# Reshaping a nanobody interface with ribosomal protein L5

The starting design was a 122-residue nanobody set against Lactococcus ribosomal protein L5, possibly just one domain of it. Nothing here was measured: the structures and their effects on binding all came from computation.

Target sequence: MIKIPINATKLLGSKVTVDKTIEPVAPRAGVESGYTKYSATSPLQPQGFELRVPNGKGAKPTRRQEVVLTDVTVAYVRNRTPKGKYSQEYVVYAEALKLA

Starting nanobody: QVQLAESGGGLVQAGGSLRLSCAASGRYFIVFDMGWFRQAPGKERDFVAGISGFIGRTYYADSVKGRFTITRDNYKNTLYLQMDSLKPEDTAVYYCKGLIISISDGDVTWVWGQGTLVTVSS

Computed backbone of the complex, before any changes:
């Protein structure tokens, strides 16, 4: 999986809101650390996006919580849709998350 | 350097159909949010349809809703506009617009294509 560093302000805007926690994902040894998936929105992406943050890398946001992200990247991943099918989509990763 | 190139424009009778394509070319980039705009003679450039990069949600101007369909092929880096039930008032130059993410430095910019002319005769 290739993560592409991005200018977060230019892509997302000045703030990011975590709308809800979707699910935690367990680590896969030799592949990647565990992370938690969130549903998030931002001023320039008001339709929303999936945000992934490594477990243990910051505070745990509550529903509709403004956050500050560090080291933001985008990655094209295979993901399960709400209807249980698979599609490929861009998601946002951050190395850490702090409550605003 | 990313360039967007529209094609598929032409002359069509009212009630007809056209399919526009917008191909992105260049190296070391992602085309993210994309959309179609149009400019009739003597008018400003108006939004027609858009598709988000994250969730693929589509958006349409009221004047084209139900008649036009936007799709994209991320493998080919190509955006499409299927235009059905065309009317003379759809006559315009159609422009593709894309939000470009540079892989090399992560910068984010909007880029326009050159436009393709659609003429709908009555």
């Amino acid at each position: 999986m290739i993560k592409i560093p991005i200018n977060a302000t230019k892509l997302l805007g000045s703030k990011v809101t975590v709308d809800k926690t979707i699910e935690p994902v367990a680590p896969r040894a030799g592949v990647e650390s565990g992370y938690t998936k969130y549903s998030a929105t931002s001023p320039l992406q008001p339709q929303g996006f999936e945000l992934r943050v490594p477990n243990g890398k910051g505070a745990k946001p509550t529903r509709r919580q403004e956050v500050v992200l560090t080291d933001v990247t985008v990655a094209y991943v295979r993901n399960r849709t709400p209807k249980g099918k698979y599609s490929q989509e861009y998601v946002v990763y951050a190395e850490a998350l702090k409550l605003a | 350097q990313v360039q967007l190139a529209e094609s598929g424009g032409g002359l069509v009778q009212a009630g007809g159909s056209l399919r526009l394509s917008c191909a992105a070319s260049g190296r070391y980039f992602i085309v993210f949010d994309m959309g179609w705009f149009r400019q009739a003679p003597g008018k400003e450039r108006d939004f027609v349809a858009g598709i988000s990069g994250f969730i693929g949600r589509t958006y349409y101007a009221d004047s084209v809703k139900g008649r036009f369909t936007i799709t994209r092929d991320n493998y080919k880096n190509t955006l499409y506009l299927q235009m059905d039930s065309l009317k003379p008032e759809d006559t315009a130059v159609y422009y593709c617009k894309g939000l470009i993410i540079s892989i090399s430095d992560g910068d984010v910019t909007w880029v326009w294509g050159q436009g393709t002319l659609v003429t709908v005769s009555s």

Numbering runs sequentially along each chain, without an antibody scheme. All three binding loops reached the target. In CDR1, I30 and F32 rested against target Y90, and D33 hydrogen-bonded to target Q45. In CDR2, S52 and I55 lay against target Q47, while F54 met a largely hydrophobic patch including target F49, Y90 and V92. CDR3 ran along target I4 to L11, using nonpolar side chains, a backbone hydrogen bond and a salt bridge.

Each trial altered the working design, the best one so far, and was compared with it.

## The CDR2 patch and the nonpolar contacts around it

Trial 1 swapped F to Y at position 54 and scored below the working design. The phenylalanine had packed against target L12, Q45, F49, V74, Y90, V91 and V92, whereas tyrosine met only G48 and F49. New contacts elsewhere did not compensate. A hydroxyl is costly to bury without a partner, which may explain the ring's retreat.

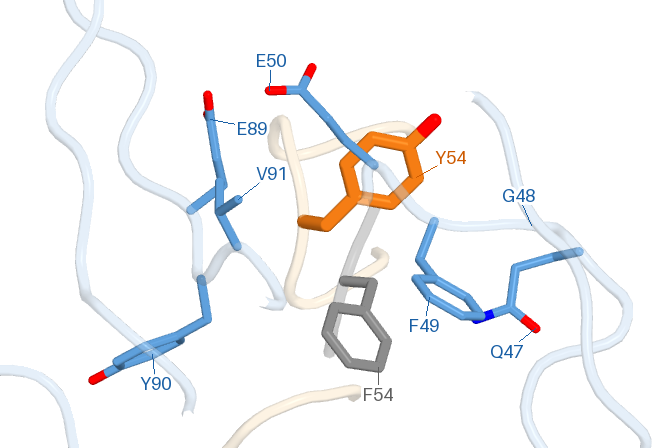
F to Y at position 54 near target G48, F49 and Y90, with the old side chain gray, the new one orange and target residues blue. In every panel, a dashed line is a polar contact in that particular model; the text follows the consensus of the predictions, so the two can differ.

Trial 2 combined F to Y at position 54 with I to M at position 101, and was predicted to be severely damaging. No reliable pose emerged. Since the tyrosine alone had cost less, flexible methionine was probably a poor substitute for the branched CDR3 isoleucine against target I6 and L11.

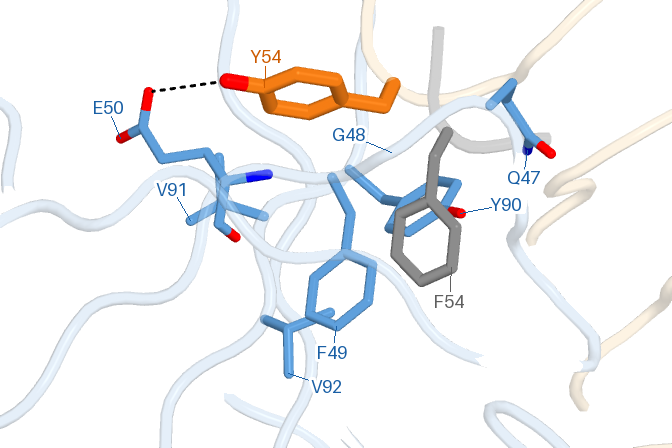
F to Y at position 54, with target Q47, F49, Y90 and V92.

Trial 3 swapped I to L at positions 30 and 103, and the pair scored below the working design. L30 kept target Y90 but lost I4, while L103 still reached I4. Moving a branch point preserves hydrophobicity but changes shape, so the fit may have loosened.

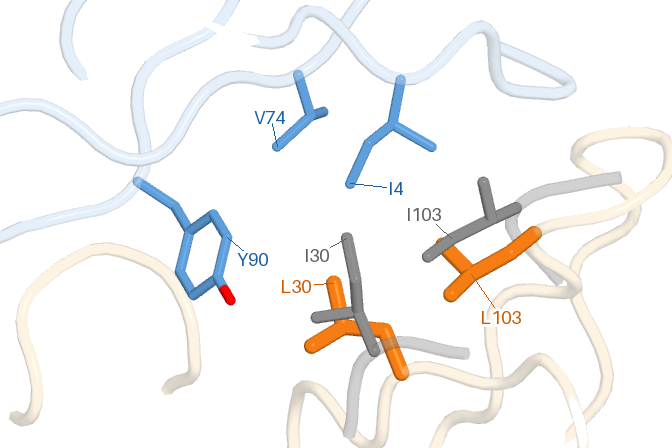
I to L at positions 30 and 103, with target I4, V74 and Y90.

Trial 4, I to T at position 55 with L to F at position 99, was predicted to be damaging. Threonine only grazed target Q47, where isoleucine had packed. The larger ring in CDR3 remained marginal, brushing target L11, L44 and Q45, and binder F54 lost target V74. Neither swap appeared to add useful packing.

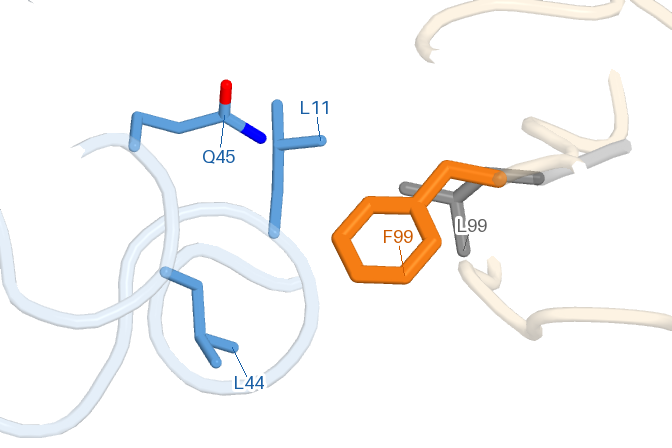
L to F at position 99, with target L11, L44 and Q45.

Trial 5 swapped S to N at position 52 and I to G at position 55. It scored above the working design, and both swaps were carried forward. Asparagine lay against target Q47 as serine had, while glycine gave up that contact, so the contacts did not explain the gain. Glycine may have eased the loop's turn, though either swap could have been responsible.

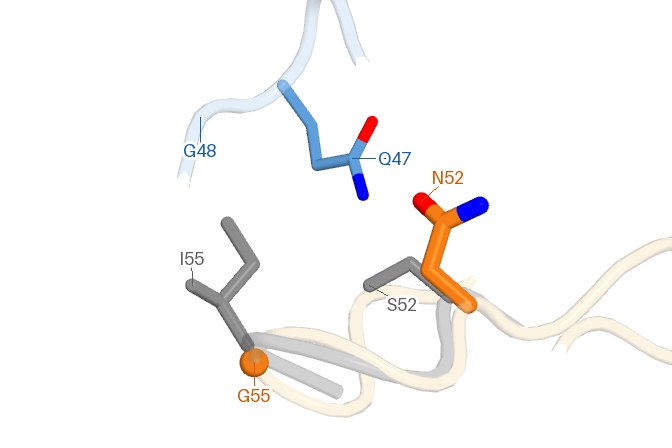
S to N at position 52 and I to G at position 55, with target Q47 and G48.

Trial 6 paired I to V at position 30 with V to S at position 108 and scored far below the new working design. Its pose was too uncertain to interpret. Previously I30 had covered target I4 and Y90, and V108 had covered target K10 and L11. Both swaps removed nonpolar surface, a plausible cause.

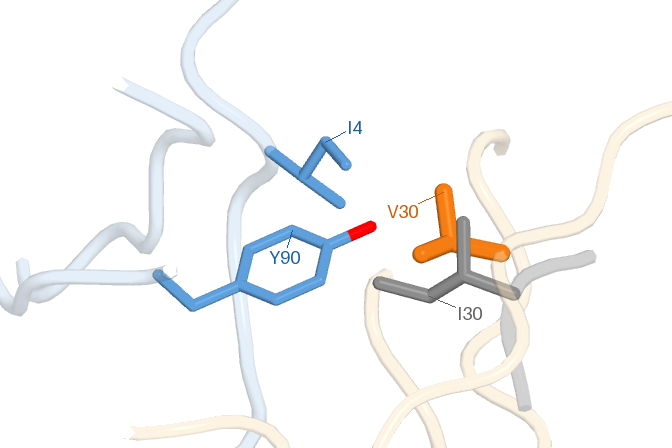
I to V at position 30, with target I4 and Y90.

Trial 7, F to W at position 54 with R to Q at position 57, was predicted to be strongly damaging. Tryptophan kept most of the patch, lost target L12, reached Q47 and hydrogen-bonded to Q45. Glutamine barely reached target Q47, which arginine had packed against. These shifts hardly accounted for so large a drop, although the bigger ring may have strained the fit.

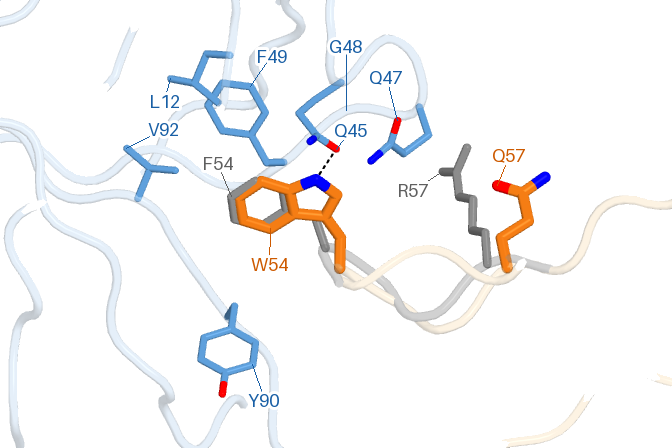
F to W at position 54 and R to Q at position 57, with target Q45, Q47, F49 and Y90.

Trial 8 swapped I to M at position 30 and F to Y at position 54, scoring far below the working design. Methionine preserved contact with target I4 and Y90. Tyrosine again left most of the patch, lying against target F49, E50 and E89, and binder I101 lost target L11. New CDR2 backbone hydrogen bonds to target E89 and Y90 apparently could not offset the lost packing.

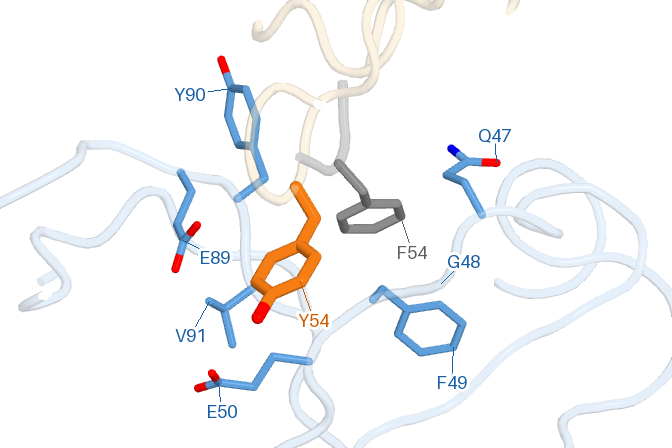
F to Y at position 54, with target F49, E50 and E89.

## CDR3 along the target's N-terminal segment

Trial 9 made two swaps, I to G at position 103 and G to R at position 106, with a heavily damaging predicted effect. Removing the isoleucine side chain left only a light touch on target I4 and P5. Arginine retained the backbone hydrogen bond to target N7 and added packing on P5 and I6. Binder CDR1 gained some packing, but D33 lost its bond to target Q45 and N52 lost Q47, suggesting that the whole nanobody had shifted.

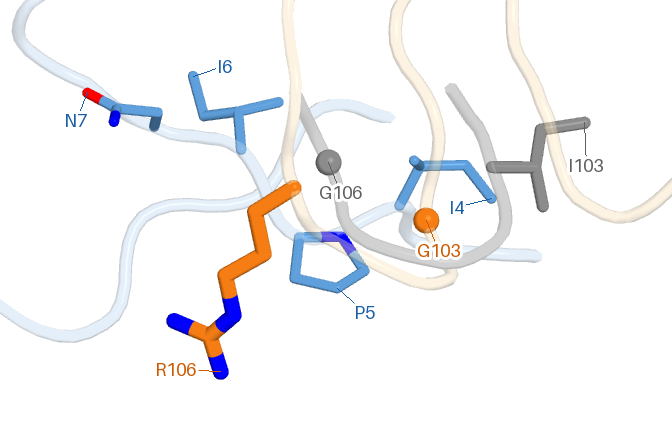
I to G at position 103 and G to R at position 106, with target I4, P5, I6 and N7.

In trial 10, S to Q at position 102 and D to Y at position 107 together scored far below the working design. The model could not place the variant with confidence. S102 had only brushed target I4, but D107 had formed the salt bridge with target K10, making the lost charge the likelier cause.

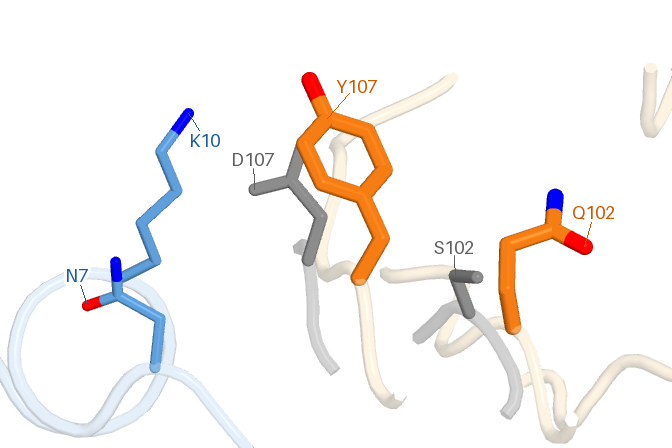
S to Q at position 102 and D to Y at position 107, with target N7 and K10.

Trial 11, Y to S at position 59 with V to K at position 108, was predicted to be very damaging and also gave no dependable pose. Y59 had been peripheral, just touching target Q47. Lysine would put a positive charge where valine had packed against target K10 and L11, possibly adding repulsion to lost packing.

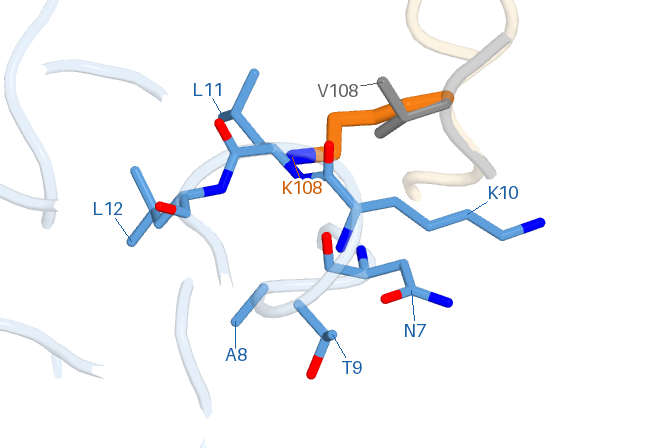
V to K at position 108, with the variant laid onto the earlier design's pose beside target K10 and L11.

## CDR1 and CDR3 on either side of target L11

Trial 12 swapped F to L at position 32, which was predicted to be advantageous and joined the working design. Leucine packed against target L11 and Y90, just as phenylalanine had. Binder D33 lost its hydrogen bond to target Q45, and F54 lost target L12. The contacts offered no explanation for the gain, but a smaller hydrophobic side chain may have fitted more comfortably.

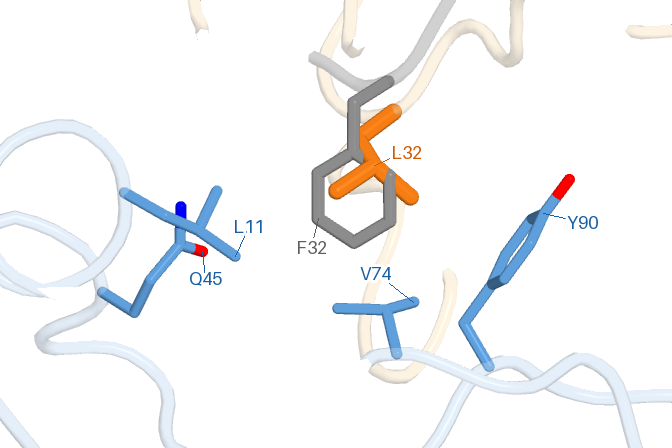
F to L at position 32, with target L11, Q45, V74 and Y90.

Trial 13 swapped G to L at position 106 and scored far below the working design. Leucine packed on target P5, but the backbone hydrogen bond to N7 disappeared. Arginine had kept that bond in trial 9 and also fared badly, albeit alongside another swap. The common problem may have been adding a side chain where the loop needed glycine's backbone freedom.

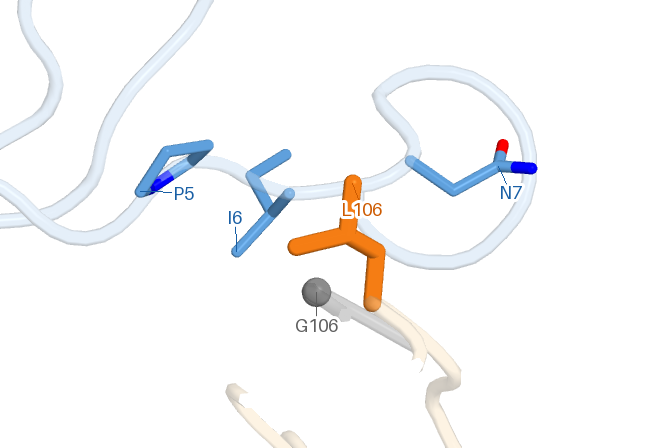
G to L at position 106, with target P5, I6 and N7.

For trial 14, L to R at position 32 with D to S at position 107, the prediction was severely damaging. No trustworthy pose was found. The pair introduced a charge where leucine had met target L11 and Y90 and removed the acid that paired with target K10. Either could have unsettled the interface.

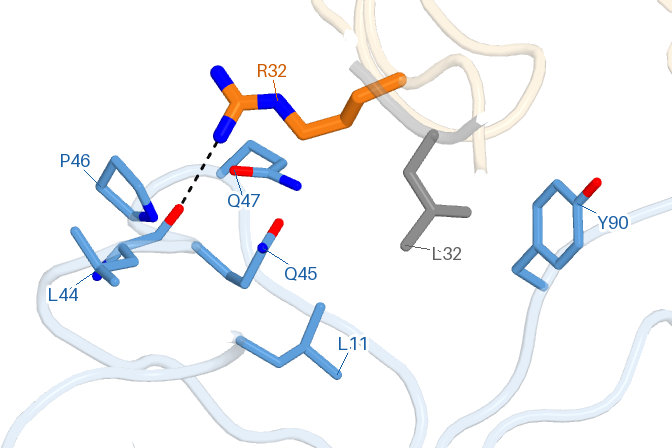
L to R at position 32, with target L11, Q45 and Y90.

Trial 15 combined G to M at position 106 with D to Q at position 107 and scored far below the working design. Methionine kept the backbone bond to target N7 and packed on P5 and I6. Glutamine reduced the salt bridge with target K10 to a hydrogen bond. Binder F54 gained a backbone bond to target Q47, while I101 lost target L11. The result was consistent with a preference for glycine, aspartate or both.

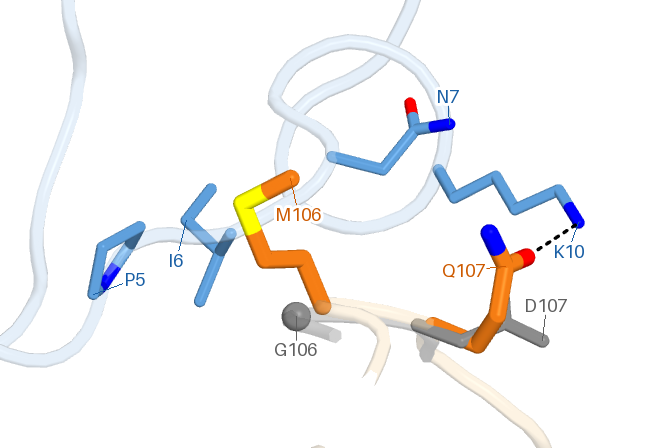
G to M at position 106 and D to Q at position 107, with target P5, I6, N7 and K10.

## Around target Q45, Q47 and Y90

Trial 16, D to Y at position 33, was predicted to be highly damaging. By then the aspartate only brushed target Q45, and tyrosine found no stable contact at all. CDR2 gained backbone bonds to target E89 and Y90, but F54 lost target L11 and V74. The bulky ring may have displaced the neighboring loop.

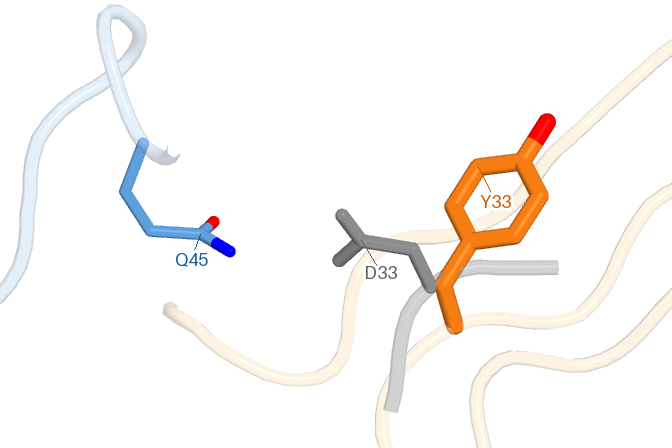
D to Y at position 33, with target Q45.

Trial 17 swapped G to Y at position 53 and R to N at position 57. The pair scored above the working design and was kept. Where glycine had scarcely met target Y90, tyrosine packed against it and hydrogen-bonded to its backbone. Asparagine settled against target Q47, which arginine had by then only grazed. Binder D33 regained its bond to target Q45, and F54 made a backbone bond to Q47. These gains seemingly outweighed the loss of target I4 by I30, Y90 by L32 and L11 by F54, though neither swap was tested alone.

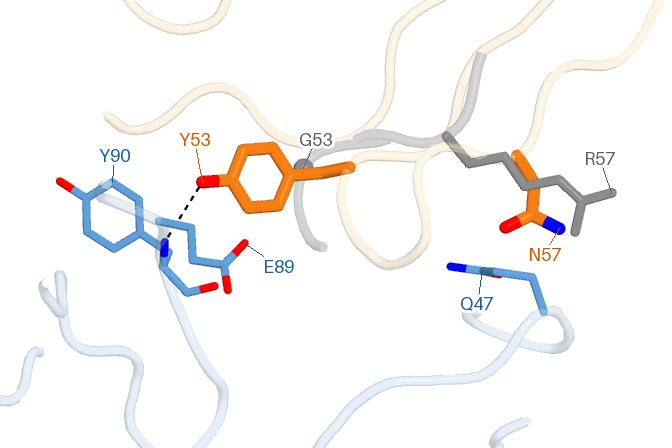
G to Y at position 53 and R to N at position 57, with target Q47, E89 and Y90.

## The resulting interface

The best design came from trial 17. It carried F to L at position 32, S to N at 52, G to Y at 53, I to G at 55 and R to N at 57. It scored far above the start, with a confidently predicted interface.

Final nanobody: QVQLAESGGGLVQAGGSLRLSCAASGRYFIVLDMGWFRQAPGKERDFVAGINYFGGNTYYADSVKGRFTITRDNYKNTLYLQMDSLKPEDTAVYYCKGLIISISDGDVTWVWGQGTLVTVSS

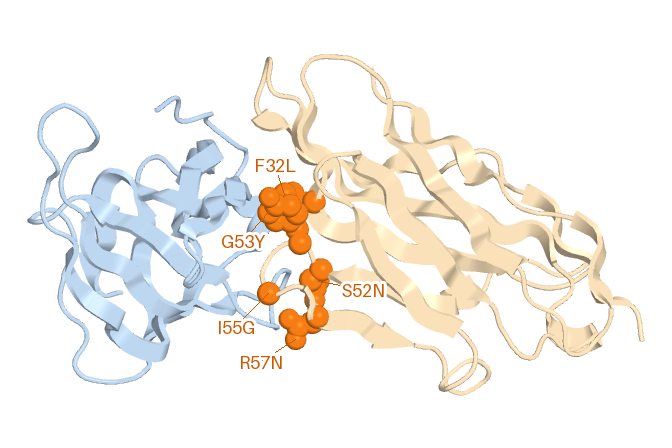
The whole final complex, with the target pale blue, the binder pale orange and side chains that differ from the start as orange spheres.

The predictions favored phenylalanine at binder position 54 against target Q45, F49 and V92, with tyrosine at 53 and isoleucine at 30 covering target Y90. Around it they favored asparagines at 52 and 57 beside target Q47 and glycine at 55, although these and Y53 arrived in pairs. CDR1 did best with leucine at 32 and a small aspartate at 33 facing target Q45.

In CDR3, the predictions favored keeping branched nonpolar side chains at 101, 103 and 108 against target I4, I6, V74, K10 and L11. They also favored glycine at 106, bonded to the backbone of target N7, and aspartate at 107, paired with target K10.

The clearest things to avoid, each tested alone, were tyrosine at 54 or 33 and leucine at 106. Paired swaps also argued against tryptophan at 54, other large side chains at 106, arginine at 32, a neutral residue at 107, and a polar or charged one at 108.